Side-chain substitutions in a nanobody against a NUDIX hydrolase superfamily protein

The target was a NUDIX hydrolase superfamily protein from Bacillota.

Target sequence: MIEIIKNKNNLSELEINNIVTRVKALIINSNNQILLGHSYCEYQFPGGHVENNEEFADALKRELKEETGLTYNVDNITPFVLLKRYYKEYPTKNENTKIIIYYYIIKSDEIPNLSNTNLTDEEKDGNFKLRYVPLDIVEDVLKENIESCGDAQGIAEEMLEVLKIYFQNV

Starting nanobody, numbered sequentially along the chain: EVQLVESGGGLVQPGRSLTLSCAASGFTISNYYMGWYRQAPGKQRELVAAIIGRGTNYADSVKGRFTISRDNAKNSIYLQMNSLRPEDTALYYCAASEYVTPDFDYWGQGTQVTVSS

All structures and binding effects described here were computed, and none was measured.

1. Carrying Thr56→Pro in CDR2, the nanobody was predicted to be a far weaker binder than the starting design, which served as the first reference. The threonine had only grazed Ile111 of the target, and the mutant could not be placed on the target with confidence. So light a contact hardly accounted for so large a loss. Proline restricts the backbone and lacks an amide hydrogen, so it may have distorted this part of the nanobody. The substitution was not kept.

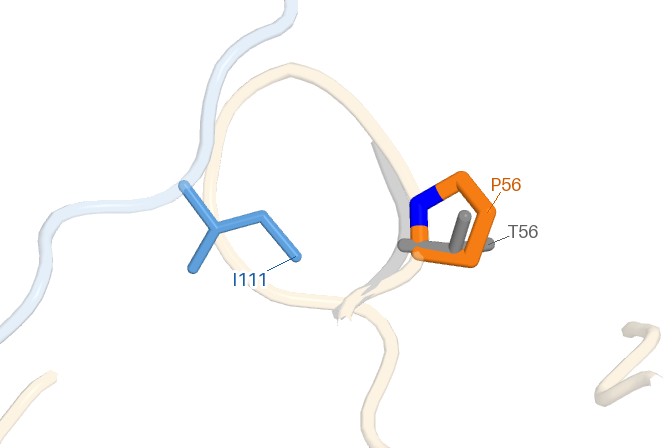
Thr56→Pro is laid onto the earlier design's pose near target Ile111, with the old side chain in gray, the new one in orange and the target residue in blue. Dashes in these pictures mark polar contacts in a single prediction; the text follows the consensus of the predictions, so the two can differ.

2. In the computational screen, Asn31→Ser in CDR1 was predicted to leave binding about the same. The binder's asparagine had formed a hydrogen bond with target Gln33 and rested against target Pro134. The shorter serine kept the contact with Pro134 but lost the hydrogen bond. That bond was apparently worth little, as often happens when both partners can bond to water instead. The reference retained its asparagine.

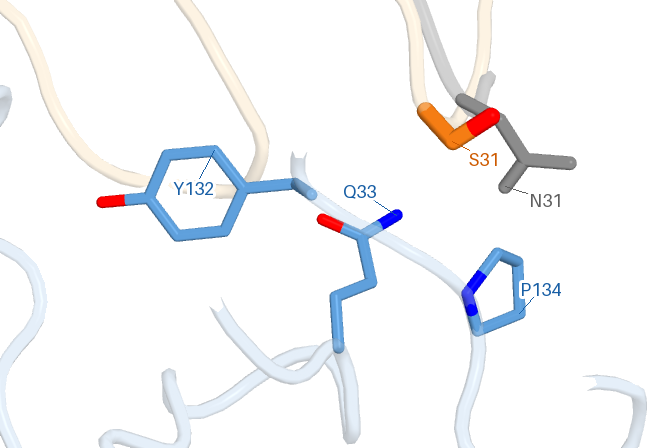
Asn31→Ser in the binder is shown with target Gln33, Tyr132 and Pro134.

3. The prediction flagged the CDR3 mutant Val100→Ser as probably binding far more loosely than the reference. The valine side chain had lain against target Leu114 and Tyr132, while its backbone formed a hydrogen bond with the backbone of Leu130, in a target strand. No reliable bound arrangement emerged with serine. Serine could in principle make the same backbone bond, so the loss suggested that a well-fitted nonpolar side chain was needed to seat the loop against the strand. Val100 stayed.

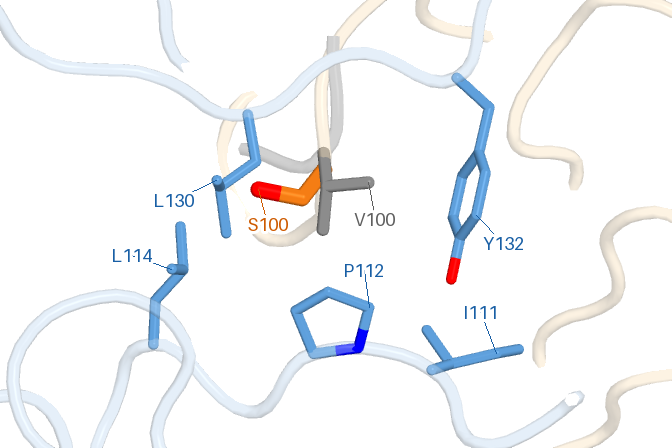
Val100→Ser is shown among target Ile111, Pro112, Leu114, Leu130 and Tyr132.

4. Where Thr101→Leu was made in CDR3, the predicted affinity fell. The threonine had made only marginal contact with target Leu114, and the mutant's position on the target was too uncertain for its contacts to be read. Leucine is larger and has neither the hydroxyl nor the β-branch of threonine, so it may have fitted the loop less well, despite the hydrophobic target residue nearby. The reference was unchanged.

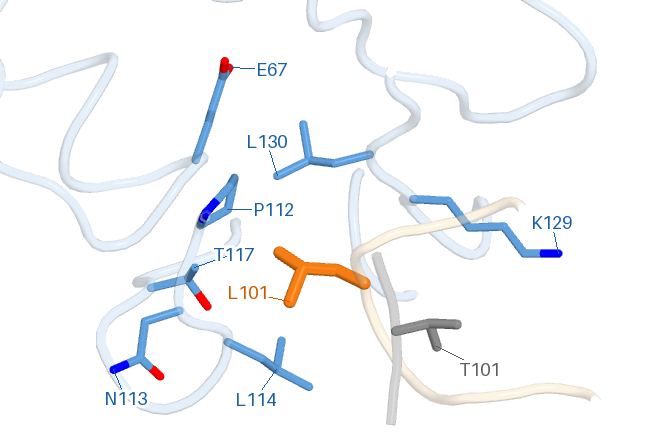
Thr101→Leu is shown with nearby target residues, including Pro112, Leu114, Thr117, Lys129 and Leu130.

5. Introducing Arg54→Gly into CDR2 kept the computed affinity near that of the reference. Arginine and glycine alike merely brushed Ser30, Asn31 and Asp109 in the target's loops. Elsewhere, binder Tyr33 gained a contact with target Ile111, and binder Tyr99 lost one with target His38. The arginine had formed no salt bridge with Asp109, which may explain why its whole side chain could be removed at little apparent cost. The substitution was not carried forward.

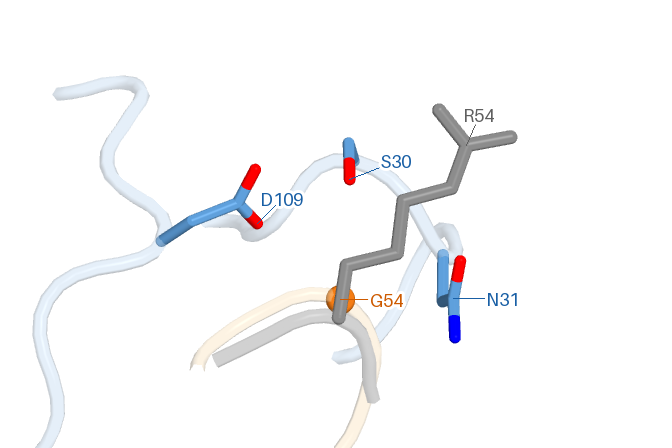
Arg54→Gly is shown beside Ser30, Asn31 and Asp109 of the target.

6. With Tyr99→Trp in CDR3, the nanobody was predicted to be a stronger binder than the reference. The tyrosine had packed against target His38, Lys129 and Arg131. Tryptophan kept these partners and also reached target Tyr43, while the neighboring binder Val100 gained packing against target Leu130. The broader indole ring probably covered more of this patch, where aromatic rings and the long aliphatic stems of lysine and arginine offer good surfaces for a flat side chain. This mutant became the reference.

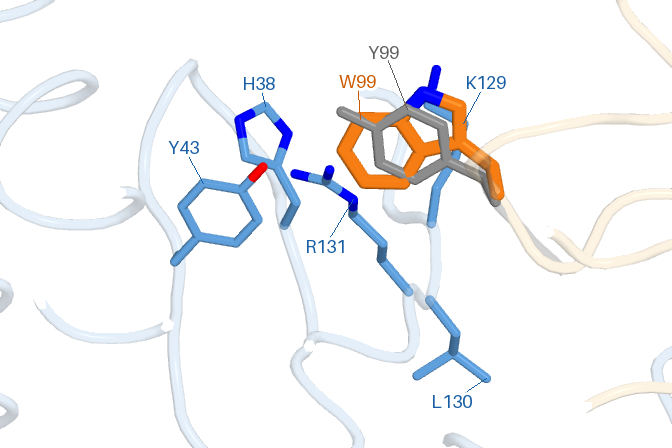
Tyr99→Trp is shown with target His38, Tyr43, Lys129, Leu130 and Arg131.

7. In the screen, Gly55→Arg in CDR2 was predicted to weaken binding greatly. The glycine had been in slight contact with target Asp109 and Ile111, and the arginine mutant yielded no trustworthy model of the complex. The nearby negative charge of Asp109 was evidently not enough to favor a positive side chain. Glycine may have been needed for a tight turn, or there may have been too little room for arginine. Gly55 was retained.

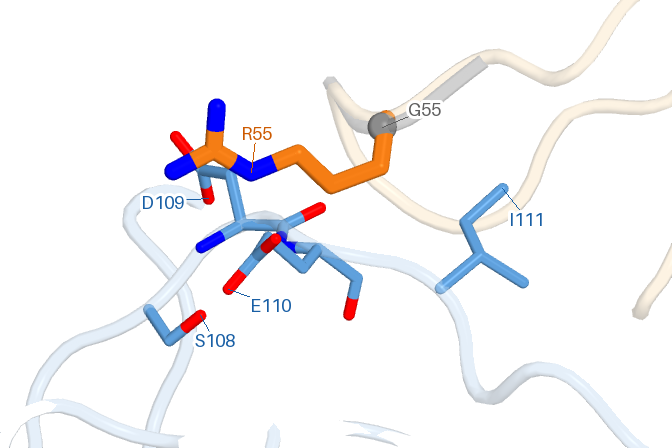
Gly55→Arg is laid onto the earlier design's pose near target Ser108, Asp109, Glu110 and Ile111.

8. The CDR3 mutant Glu98→Ile was predicted to bind more tightly than the reference. The glutamate had formed a salt bridge with target Arg131 in the starting design, but in the reference carrying Trp99 it scarcely touched that residue. Isoleucine packed against Arg131, and binder Arg54 gained a backbone hydrogen bond to target Asn31. Nonpolar contact with the arginine was plausibly worth more than a loosely paired charge, which is costly to withdraw from water. The mutant, now carrying Ile98 and Trp99, became the reference.

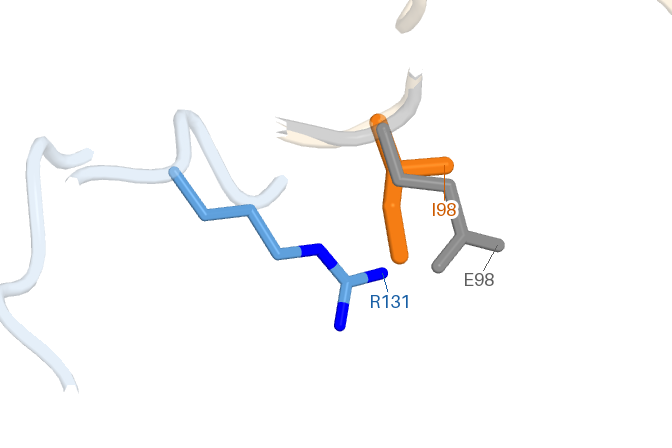
Glu98→Ile is shown next to target Arg131.

9. When Ile98→Gly was made, the modelled affinity dropped sharply. The packing against target Arg131 dwindled to a glancing contact, and the backbone hydrogen bond from binder Arg54 to target Asn31 disappeared. Glycine is as uncharged as isoleucine, so the earlier gain was unlikely to have come just from removing the glutamate's charge. The isoleucine side chain itself seemed to matter, through its packing and perhaps by restraining a loop that glycine would leave flexible. Ile98 was kept.

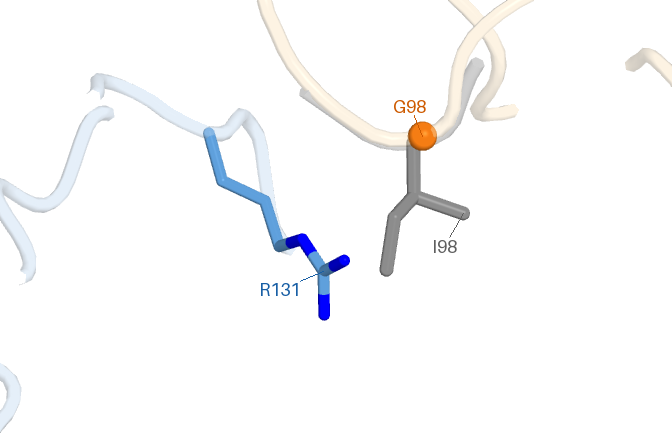
Ile98→Gly is shown next to target Arg131.

10. Introducing Trp99→Gln into the binder greatly lowered its predicted affinity for the target. Whereas tryptophan had lain across target His38, Tyr43, Lys129 and Arg131, the glutamine mutant had no dependable placement. Glutamine can donate a hydrogen bond, as the indole can, but it is flexible and offers little nonpolar surface. The result suggested that tryptophan contributed mainly through the face of its rings. The substitution was discarded.

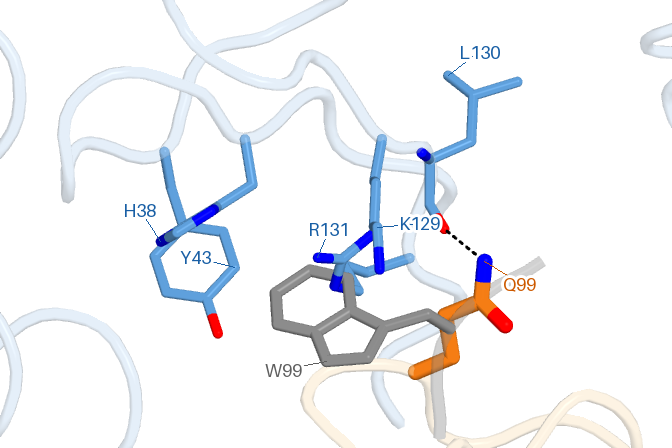
Trp99→Gln is shown with target His38, Tyr43, Lys129, Leu130 and Arg131.

11. Carrying Trp99→Leu, the nanobody was expected to be a far weaker binder than the reference. The complex could not be modelled with confidence, so nothing could be identified that replaced the tryptophan's contacts with target His38, Tyr43, Lys129 and Arg131. Leucine is nonpolar, but it is smaller than tryptophan and neither flat nor aromatic. Hydrophobicity alone therefore appeared insufficient at this position, and Trp99 remained.

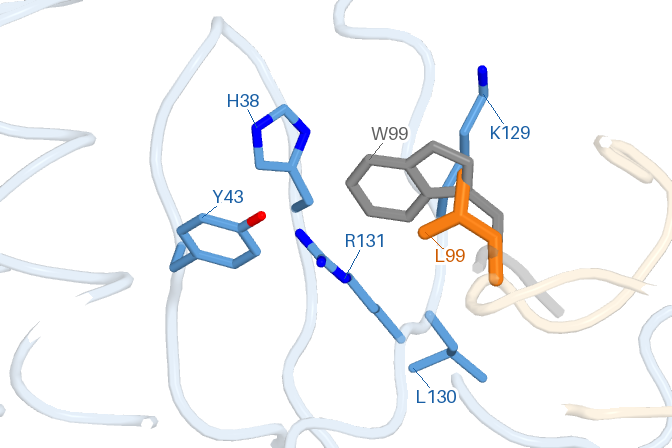
Trp99→Leu is shown among target His38, Tyr43, Lys129, Leu130 and Arg131.

12. In the screen, the reversion Trp99→Tyr was predicted to weaken binding. Tyrosine still met target His38, Lys129 and Arg131, but it no longer reached Tyr43, and binder Val100 lost its packing against target Leu130. These were the very contacts gained with tryptophan in mutant 6, and its advantage thus held with either glutamate or isoleucine at position 98. Tyrosine cost less than glutamine or leucine had, which implied that the patch favored an aromatic side chain, preferably the larger one. The reference kept Trp99.

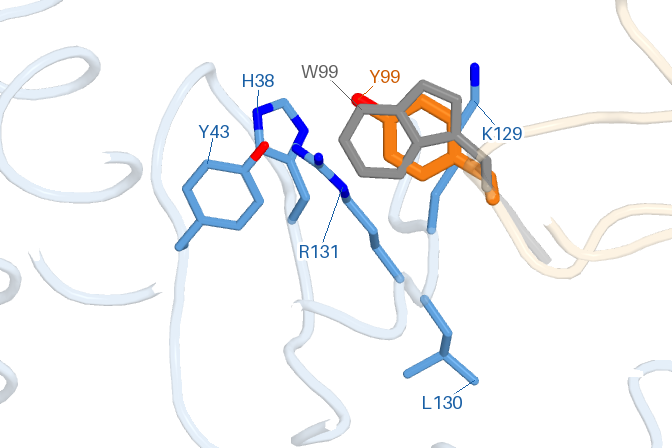
Trp99→Tyr is shown beside target His38, Tyr43, Lys129, Leu130 and Arg131.

13. The prediction flagged Pro102→Glu in CDR3 as probably giving tighter binding than the reference. Both proline and glutamate only skimmed target Leu114, and no new interaction appeared, so the contacts did not explain the gain. Release of the proline's backbone constraint was one possible cause, and long-range attraction to the basic target residues near CDR3 was another. The mutant became the reference, adding Glu102 to Ile98 and Trp99.

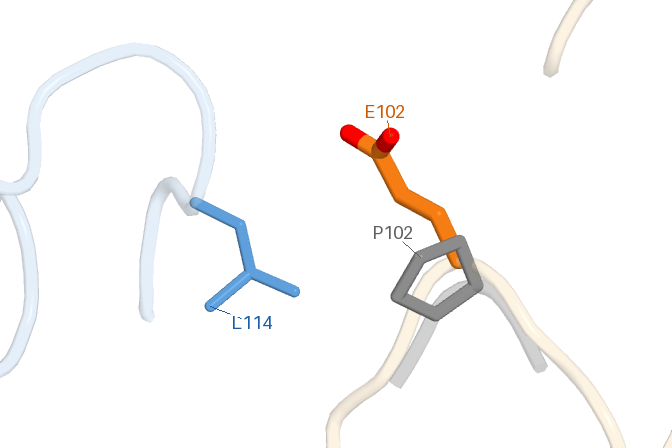
Pro102→Glu is shown near target Leu114.

14. Where Thr56→Ala was made in CDR2, the predicted affinity was roughly preserved. Alanine, like threonine, made only faint contact with target Ile111, so the hydroxyl and branching of threonine seemed dispensable. This supported the inference that proline in mutant 1 had acted through the backbone rather than by removing a useful side chain. The reference retained Thr56.

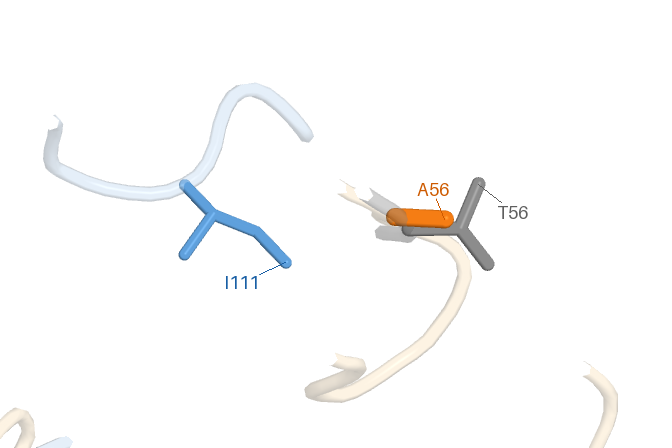
Thr56→Ala is shown near target Ile111.

15. Introducing Gly53→Asp into CDR2 lowered the computed affinity by a wide margin. The glycine had lightly touched Asn29, Asn31 and Gln33 of the target. Aspartate packed against target Asn31 and formed a hydrogen bond with it, but also brought its negative charge close to target Asp109. Binder Arg54 lost its backbone hydrogen bond to that same asparagine, while binder Asn57 gained a contact with target Ile111. Charge repulsion and the lost backbone bond probably outweighed the added contacts. Gly53 stayed.

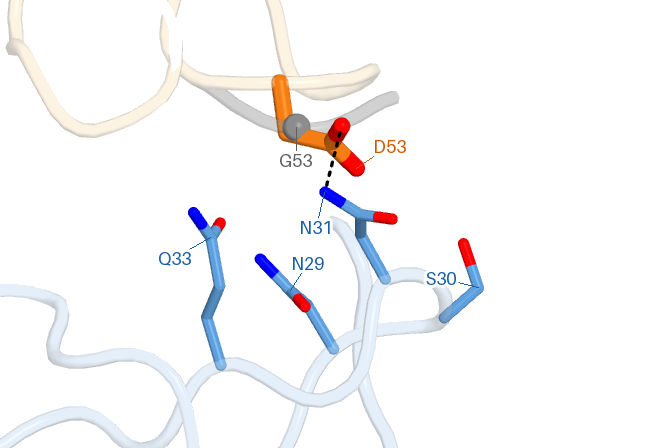
Gly53→Asp is shown with Asn29, Ser30, Asn31 and Gln33 of the target.

16. Carrying Val100→Tyr, the nanobody was predicted to bind far more weakly than the reference. In that reference, the valine sat against target Pro112, Leu130 and Tyr132 and maintained its backbone hydrogen bond with Leu130. The tyrosine mutant gave no convincing bound structure. Its ring may have been too bulky to let the two backbones approach each other. Together with the serine mutant, this pointed to a site suited to a compact nonpolar side chain, and Val100 was kept.

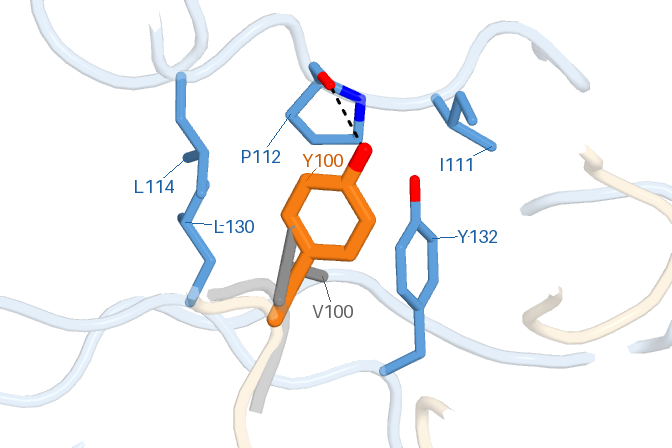
Val100→Tyr is shown among target Ile111, Pro112, Leu114, Leu130 and Tyr132.

17. Screened again, now alongside Ile98, Trp99 and Glu102, the binder's Asn31→Ser substitution was predicted to leave binding essentially unchanged. As in mutant 2, serine gave up the hydrogen bond to target Gln33 and preserved the packing against target Pro134. The agreement between the two backgrounds strengthened the inference that this side-chain hydrogen bond contributed little. The substitution was not adopted.

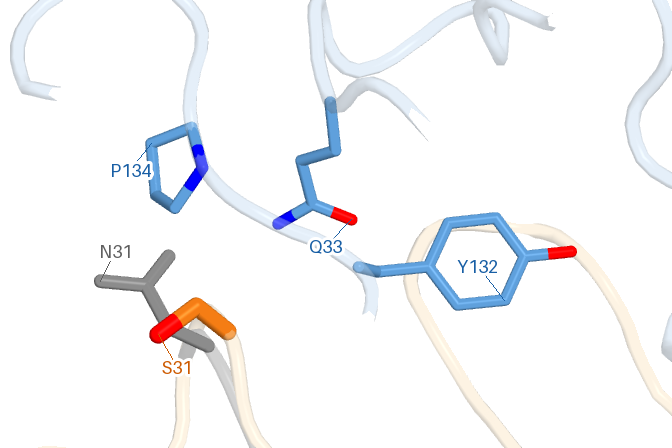
Asn31→Ser in the binder is shown beside target Gln33, Tyr132 and Pro134.

18. The CDR3 mutant Thr101→Tyr was predicted to bind more loosely than the reference. Threonine had hardly reached target Leu114, whereas tyrosine formed a hydrogen bond with target Asn127 and packed against target Lys129. These added contacts did not explain the loss. Since leucine had also been unfavorable here, the small, β-branched threonine may have served chiefly to support the loop conformation next to Val100. The reference was left as it stood.

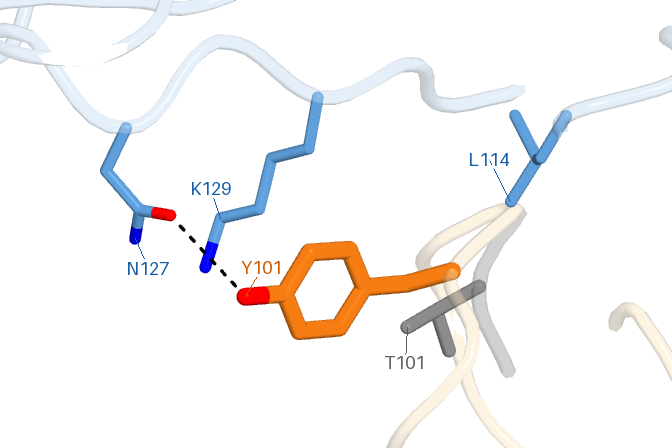
Thr101→Tyr is shown with target Leu114, Asn127 and Lys129.

The best design overall was mutant 13, which carried Glu98→Ile/Tyr99→Trp/Pro102→Glu relative to the starting nanobody. It was predicted to bind far better than the starting design, and its interface was modelled with moderate confidence.

Final sequence: EVQLVESGGGLVQPGRSLTLSCAASGFTISNYYMGWYRQAPGKQRELVAAIIGRGTNYADSVKGRFTISRDNAKNSIYLQMNSLRPEDTALYYCAASIWVTEDFDYWGQGTQVTVSS

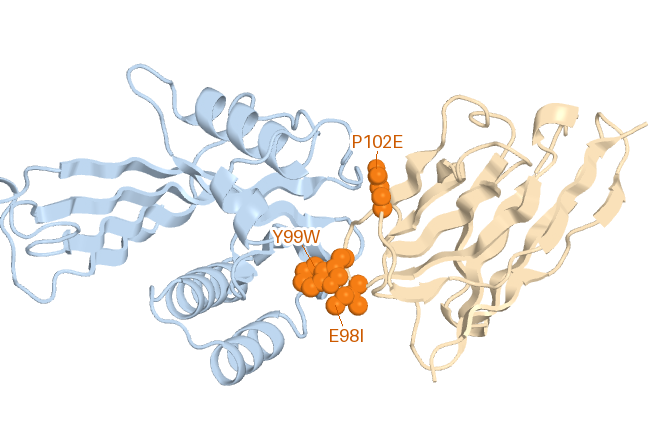
The whole final complex is shown with the target in pale blue, the binder in pale orange and the side chains that differ from the start as orange spheres.

The predictions favored a binder whose CDR3 positions 98 to 100 carried the interface along the target strand from Lys129 to Tyr132. Position 98 did best with nonpolar isoleucine against target Arg131. Position 99 called for a large aromatic side chain, with tryptophan spanning target His38, Tyr43, Lys129 and Arg131. Position 100 suited a compact valine, packed among target Pro112, Leu130 and Tyr132 and bonded backbone to backbone with Leu130. Next to this core, threonine was preferred at 101 and glutamate over proline at 102, for reasons the contacts did not reveal.

Around the core, binder Tyr33 and Ile52 rested on target Ile111, with Ile52 also meeting target Tyr132, and binder Ser30 and Asn31 formed hydrogen bonds to target Gln33. Binder positions 31, 54 and 56 each tolerated a smaller side chain. The predictions favored keeping the glycines at 53 and 55, and avoiding a negative charge near target Asp109, proline at 56, glycine at 98, nonaromatic residues at 99, polar or bulky residues at 100, and larger residues at 101.